An alanine on a helix of the target offers little more than a methyl group and its backbone, yet residues from the framework, CDR2 and CDR3 of a nanobody all converge on it. The target is a C-type lectin domain of mouse macrophage mannose receptor 1. Every structure here is computed, and every change in binding reflects how a prediction rates the variant's interface, with nothing measured.

Target sequence: KTSMCFKLYAKGKHEKKTWFESRDFCKAIGGELASIKSKDEQQVIWRLITSSGSYHELFWLGLTYGSPSEGFTWSDGSPVSYENWAYGEPNNYQNVEYCGELKGDPGMSWNDINCEHLNNWICQ

Starting nanobody (VHH): EVQLVESGGGLVQPGRSLTLSCAASGFTSRIIVIGWYRQAPGKQRELVAAIIYGRTEYADSVKGRFTISRDNAKNSIYLQMNSLRPEDTALYYCAALLSGERDFYWGQGTQVTVSS

Modelled complex:
């Protein structure tokens, strides 16, 4: 578990990517969009954010809406068991395809948002 | 489906240059990622250089030495490898990802050997 390697991609406005583009980027470099499956993994990512100076940045995680019965899943196909959703999230009112982002604050909270939004991302 | 054919590998001395070519055929209009990967004996396959949604990405170990380029008229990509080092020795693969698909298509590979 503690052997997970994460890499943050904090980009200028014109280099940010949709969730789908970010997933394909991570696959192209031999990885996946990041999953956070424990507090230990969350702490690893937090240390990367602090060491890189990426405070308050938003990052795509591998979170994607699977189905009404499954809710959100990780893009690697595994179920979401550890959760750190922000208060009131996820709030998918219309059962549209939504994806999950991480806020790079000490709370490390997650938010659901339209997958077409342009964002930074994290690969693992 | 796409088919990918690499060429241009060979034996070169350290410090020299080599150009690899990859010809793509089939449903090439659907390609969203195309690039070069390499695998040395006993190691995992790794990214060398790729064009991802029209933007180039390089492995840190090759930045400044290798350049990927694309000729859309020929459906081909190239890898210009300068200042070759023994650690660049590997089987080099061309690979592509089509929109809507999850698995890459792979060529058969071309061997590059850098030896004094």
């Amino acid at each position: 578990k503690t052997s997970m390697c994460f890499k943050l991609y904090a980009k200028g406005k014109h280099e940010k990517k949709t969730w789908f583009e970010s997933r394909d980027f991570c696959k192209a470099i031999g990885g996946e969009l990041a999953s956070i499956k424990s507090k230990d993994e969350q702490q690893v990512i937090w240390r990367l954010i602090t060491s890189s100076g990426s405070y308050h940045e938003l990052f795509w995680l591998g979170l994607t809406y699977g189905s009404p019965s499954e809710g959100f899943t990780w893009s690697d196909g595994s179920p979401v068991s550890y959760e750190n959703w922000a208060y009131g999230e996820p709030n998918n009112y219309q059962n549209v395809e939504y994806c999950g982002e991480l806020k790079g604050d000490p709370g490390m909270s997650w938010n659901d948002i339209n997958c077409e939004h342009l964002n930074n991302w994290i690969c693992q | 489906e796409v088919q990918l054919v690499e060429s241009g590998g060979g034996l070169v001395q350290p410090g020299r240059s080599l150009t690899l070519s990859c010809a793509a055929s089939g449903f090439t209009s659907r390609i969203i990622v195309i690039g070069w990967y390499r695998q040395a004996p006993g190691k995992q396959r790794e990214l060398v250089a790729a064009i991802i949604y029209g933007r180039t990405e390089y492995a840190d170990s090759v930045k400044g030495r290798f350049t990927i380029s694309r000729d859309n008229a020929k459906n081909s990509i190239y890898l210009q490898m300068n200042s070759l080092r023994p650690e660049d020795t590997a089987l080099y693969y061309c690979a592509a990802l089509l929109s809507g698909e999850r698995d890459f298509y792979w060529g058969q590979g071309t061997q590059v050997t850098v030896s004094s």

Numbering runs sequentially along each chain and follows no antibody scheme. The alanine is target A28, and the helical site extends from F20 to I29, with E15 on a loop nearby. The nanobody's framework Y37 hydrogen-bonds to the backbone of A28, its L47 rests against target I29, and its CDR2 residue I52 covers target F25 and A28. Each candidate makes one substitution in the working design, meaning the best nanobody so far, and is compared with it.

The first substitution is R102L in CDR3, where the arginine sits close to another positive charge, target R23. Predicted binding to the target improves after R102L, and this candidate becomes the working design. The leucine now lies against R23. The likely benefit is relief from charge repulsion, perhaps helped by contact with the nonpolar stretch of the target's side chain.

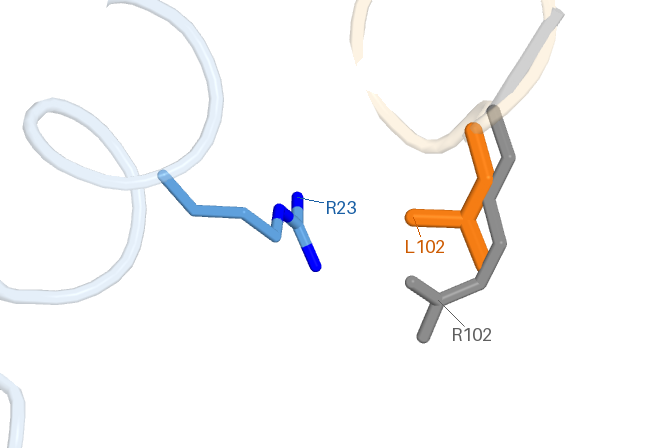
R102L beside target R23, with the old side chain in gray, the new one in orange and the target residue in blue. In every panel, a dashed line is a polar contact in that particular model; some don't hold up in repeat predictions, and the text doesn't count them.

At the same position, L102Q exchanges the leucine touching target R23 for a neutral, polar side chain. The L102Q variant is predicted to bind about as well as the working design, so leucine stays. Q102 makes a backbone hydrogen bond with target K27 in place of the R23 contact. That two such different uncharged residues perform alike suggests that shedding the positive charge is what matters most.

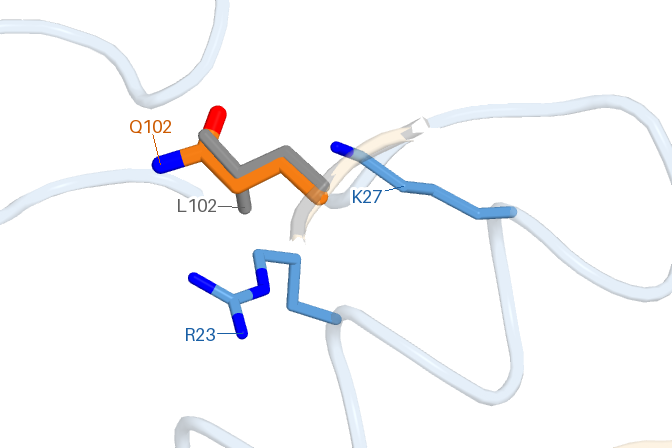
L102Q with target R23 and K27.

Next is R30S in CDR1, at an arginine with no lasting target contact. The resulting nanobody is expected to bind about as tightly as the working design, and R30 is retained. Serine makes no steady contact either. The contact between binder L102 and target R23 disappears at little apparent cost, another hint that it is secondary.

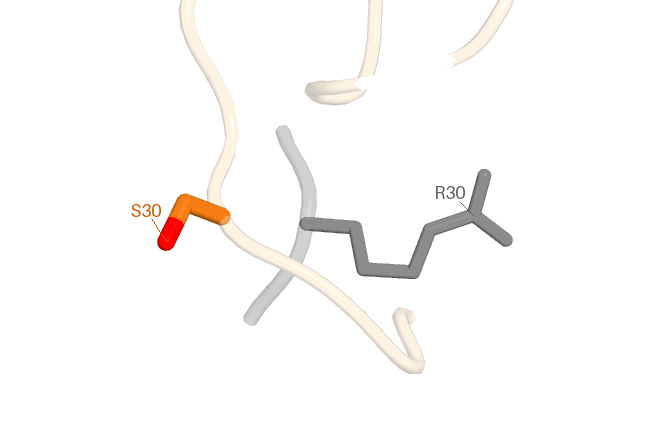
R30S, with no target residue near enough to be drawn.

L97Y puts a tyrosine in CDR3 where leucine rests on target D24. In the prediction, L97Y diminishes affinity sharply, and it is set aside. The nanobody cannot be placed on the target with confidence, so there are no new contacts to interpret. One plausible explanation is that the longer, rigid ring does not fit the space beside the helix.

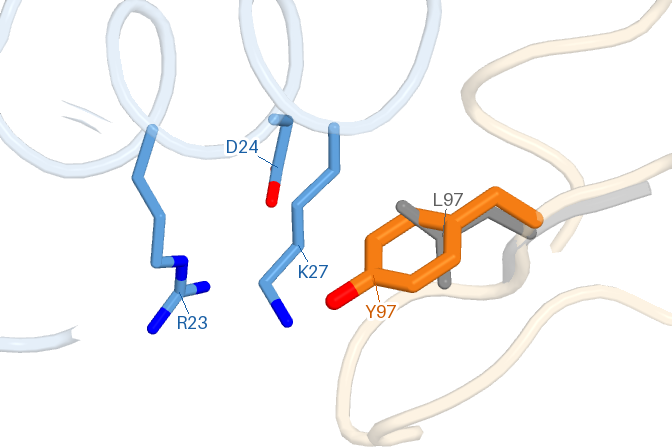
L97Y with target R23, D24 and K27.

Further along CDR3, F104V replaces a ring that lies across target K27 and A28. The computed consequence for complex formation is a large loss, and phenylalanine stays. No reliable binding arrangement emerges. A phenyl ring can cover both the hydrocarbon stem of a lysine and the methyl group of an alanine, whereas valine is probably too short to do so.

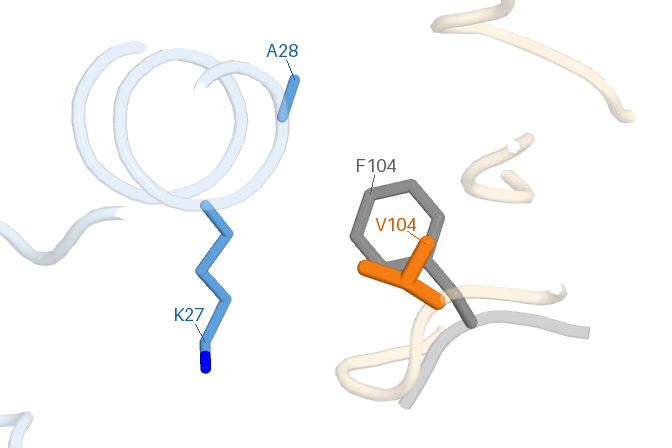
F104V with target K27 and A28.

F104P exchanges that same ring over target K27 and A28 for proline. Modelled binding after F104P is greatly reduced, and the candidate is dropped. Its position on the target is again uncertain. Proline lacks the reach of phenylalanine, and it also restricts the backbone and removes an amide hydrogen, which may disturb the end of CDR3.

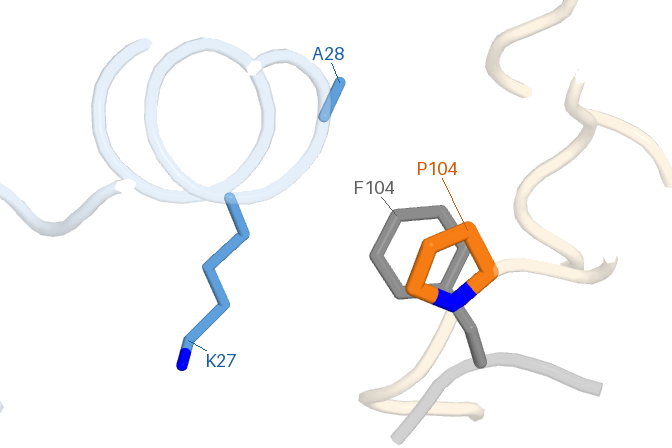
F104P with target K27 and A28.

T56P places a proline in CDR2, at a threonine that has no steady contact with the target. The T56P variant is a stronger predicted binder than the working design, and the substitution is carried forward alongside R102L. Proline makes no steady contact either, so contacts do not explain the gain. It may restrain the backbone between binder R55 and E57, both of which reach the target.

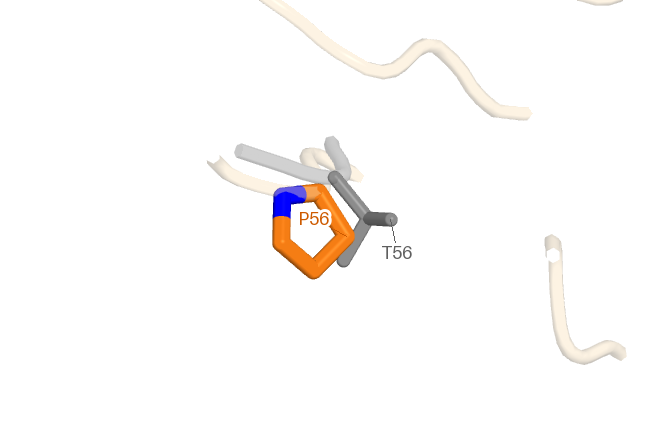
T56P, with no target residue close enough to appear.

Also in CDR2, Y53I replaces a tyrosine that lies against target E21 and D24 and hydrogen-bonds to D24. The resulting nanobody is expected to bind far more loosely than the working design, so tyrosine is kept. The prediction gives no trustworthy placement. Isoleucine has neither a flat ring nor a hydroxyl to donate a hydrogen bond, and it probably suits this acidic patch poorly.

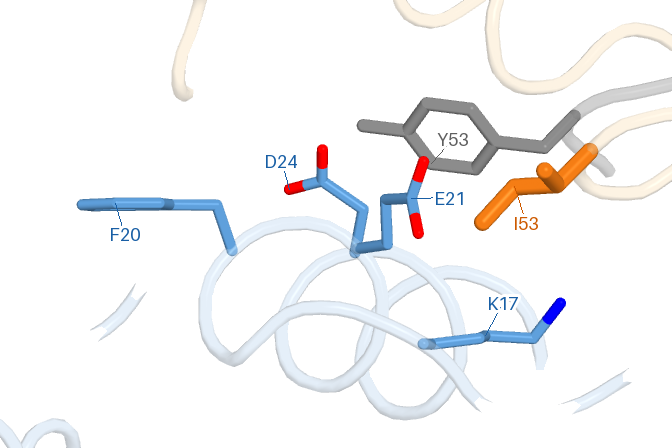
Y53I with target K17, F20, E21 and D24.

I32V removes one carbon from a CDR1 isoleucine that, in the current working design, presses against target D24. I32V enhances predicted affinity and joins R102L and T56P in the working design. The valine only grazes D24. Less contact can evidently be favorable, perhaps because a smaller nonpolar group eases crowding around an aspartate that binder Y53 and L97 also engage.

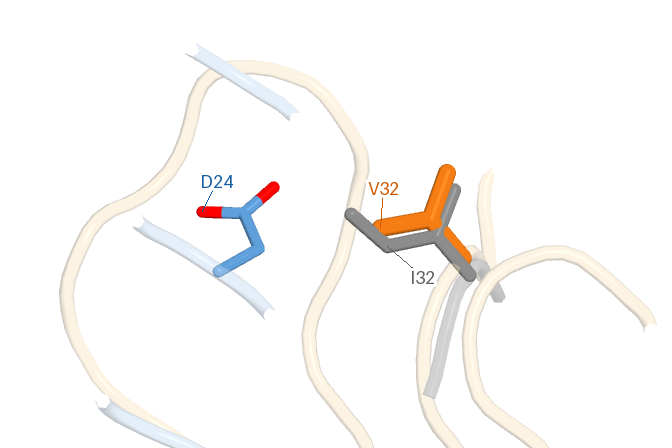
I32V with target D24.

One position along, V33Y puts an aromatic ring where valine sits against target A28. For complex formation, the modelled result is a large loss, and valine remains. No dependable structure of the complex is obtained. Because alanine is so small, the nanobody can approach the helix closely here, which probably leaves no room for tyrosine.

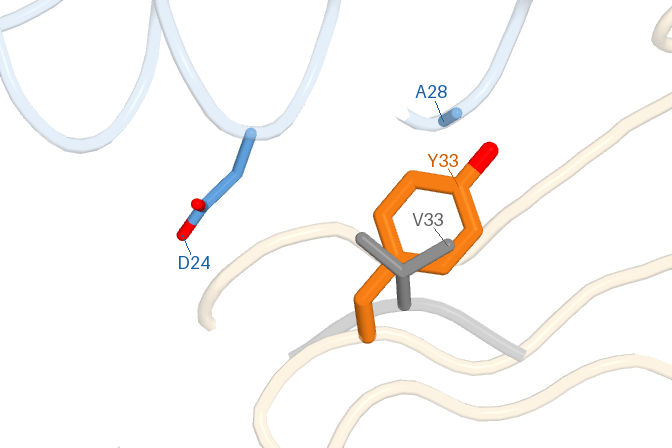
V33Y with target D24 and A28.

Back in CDR3, F104L swaps the ring covering target K27 and A28 for a branched aliphatic side chain. Binding after F104L is predicted to be reduced, and the working design is unchanged. Leucine just brushes K27 and no longer covers A28. The loss is milder than with valine or proline, which suggests that a longer hydrophobic side chain does part of the ring's job.

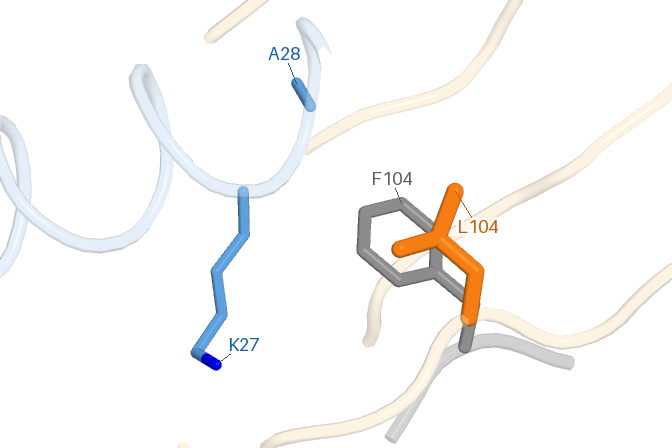
F104L with target K27 and A28.

Y53K brings a positive charge to the CDR2 position where tyrosine contacts target E21 and hydrogen-bonds to D24. The Y53K variant is computed to be a much weaker binder than the working design and is not kept. It finds no well-defined position on the target. Opposite charge alone appears insufficient: like isoleucine, flexible lysine lacks the combination of a broad ring and a firmly positioned hydrogen-bond donor.

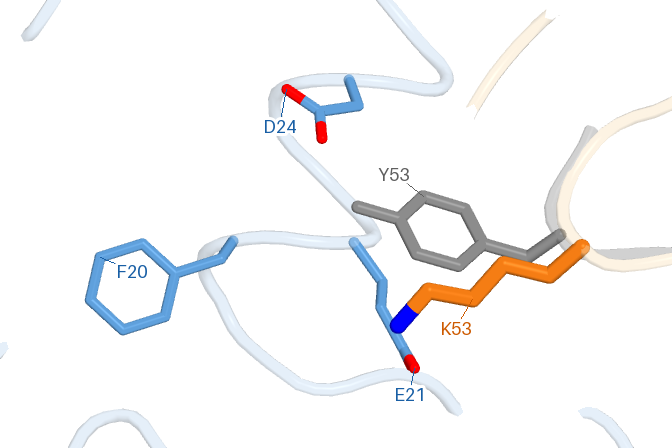
Y53K, laid onto the pose of the earlier design, with target F20, E21 and D24.

The substitution F104D sets a negative charge where the CDR3 ring meets target K27 and A28. This nanobody is expected to hold the target far more loosely than the working design, and F104 stays. The complex is too uncertain for contacts to be assigned. Although aspartate could in principle pair with lysine, the variants at this position together suggest that K27 serves mainly as a nonpolar surface.

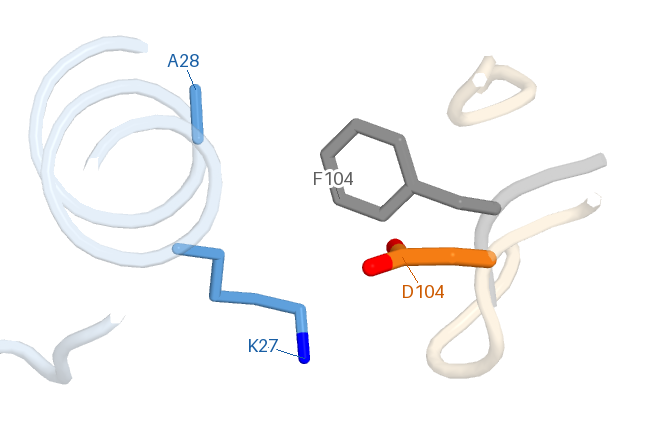
F104D with target K27 and A28.

In CDR1, V33L lengthens the valine that touches target A28 and moves its branch point outward. V33L is predicted to diminish affinity greatly, so it is discarded. Leucine still reaches A28, but binder F104 loses its own contact with that alanine. The two side chains share a small surface, and the shape of leucine may push its neighbor away.

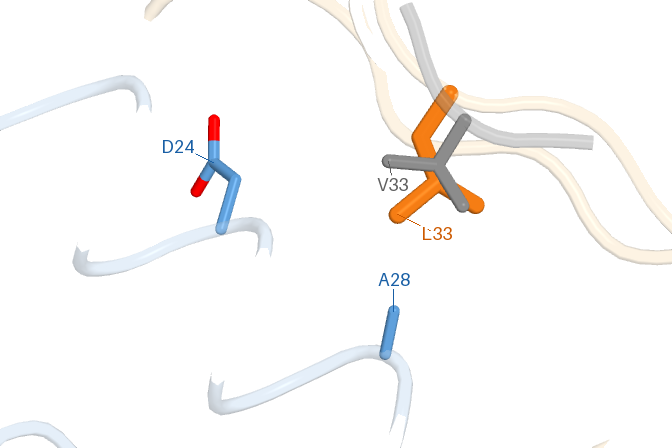
V33L with target D24 and A28.

V33I also adds a carbon to the valine facing target A28, while keeping the branch at the beta carbon. It makes essentially no difference to computed complex formation, and valine is retained. Isoleucine contacts both D24 and A28 of the target. Binder L102 trades its R23 contact for a backbone hydrogen bond with target K27, while binder F104 leaves K27 but stays on A28. Since leucine and isoleucine are isomers, the contrast between them points to shape as the deciding factor.

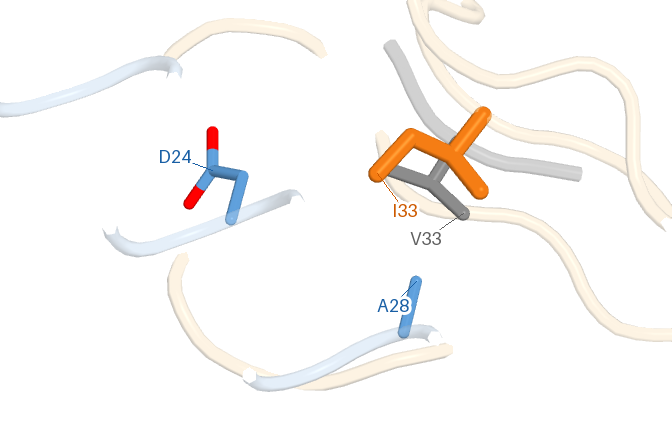
V33I with target D24 and A28.

E57W introduces a large aromatic side chain in CDR2, where glutamate lies against target F25. Predicted binding after E57W falls steeply, and glutamate stays. Tryptophan touches both F25 and I29, but binder V33 and I52 come away from target A28, and binder R55 no longer rests on target E15. The bulky ring probably gains its local contact by shifting the nanobody out of position.

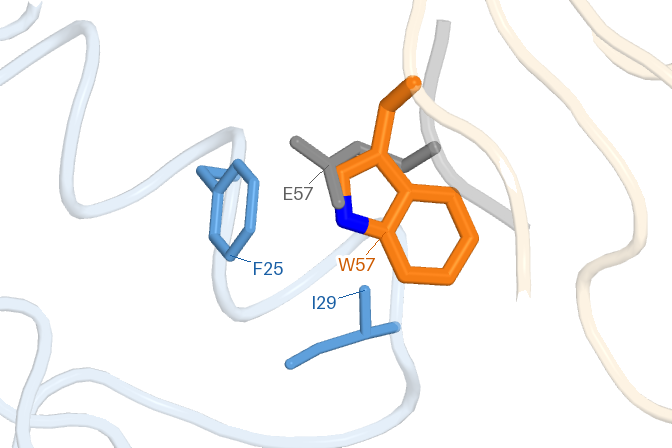
E57W with target F25 and I29.

The best design overall carries R102L, T56P and I32V. Its predicted binding is far better than that of the starting nanobody, although confidence in the modelled interface is only moderate.

Final nanobody: EVQLVESGGGLVQPGRSLTLSCAASGFTSRIVVIGWYRQAPGKQRELVAAIIYGRPEYADSVKGRFTISRDNAKNSIYLQMNSLRPEDTALYYCAALLSGELDFYWGQGTQVTVSS

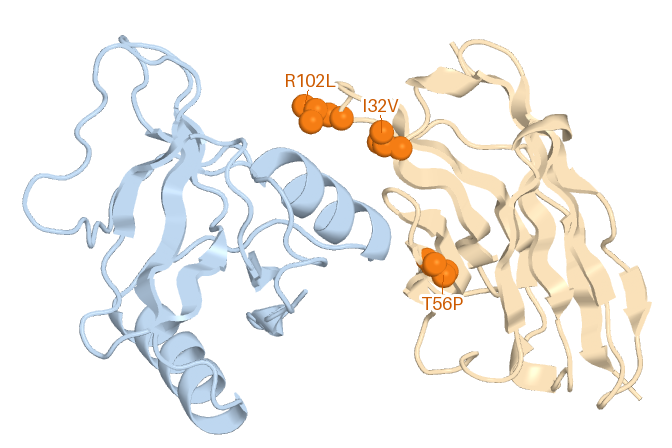
The whole final complex, with the target in pale blue, the nanobody in pale orange and the side chains that differ from the start as orange spheres.

Against this target, the predictions favor a close, mostly nonpolar fit around A28. On the binder, that means a beta-branched valine or isoleucine at 33 and a phenylalanine at 104 spanning target K27 and A28. Binder Y37, with its hydrogen bond to the A28 backbone, completes this region together with L47 and I52, though none of these three is varied. The acidic patch of target E21 and D24 favors tyrosine at binder position 53, with leucine at 97 and a small valine at 32.

At the edges, the predictions favor an uncharged residue at binder position 102, opposite target R23. In CDR2 they favor proline at 56, between R55, which forms a salt bridge with target E15 in the final model, and E57, which rests on target F25. The things to avoid in the binder are a positive charge facing R23, large rings at 33, 57 or 97, leucine at 33, and trading the aromatic side chains at 53 and 104 for aliphatic or charged ones, even when the charge looks complementary.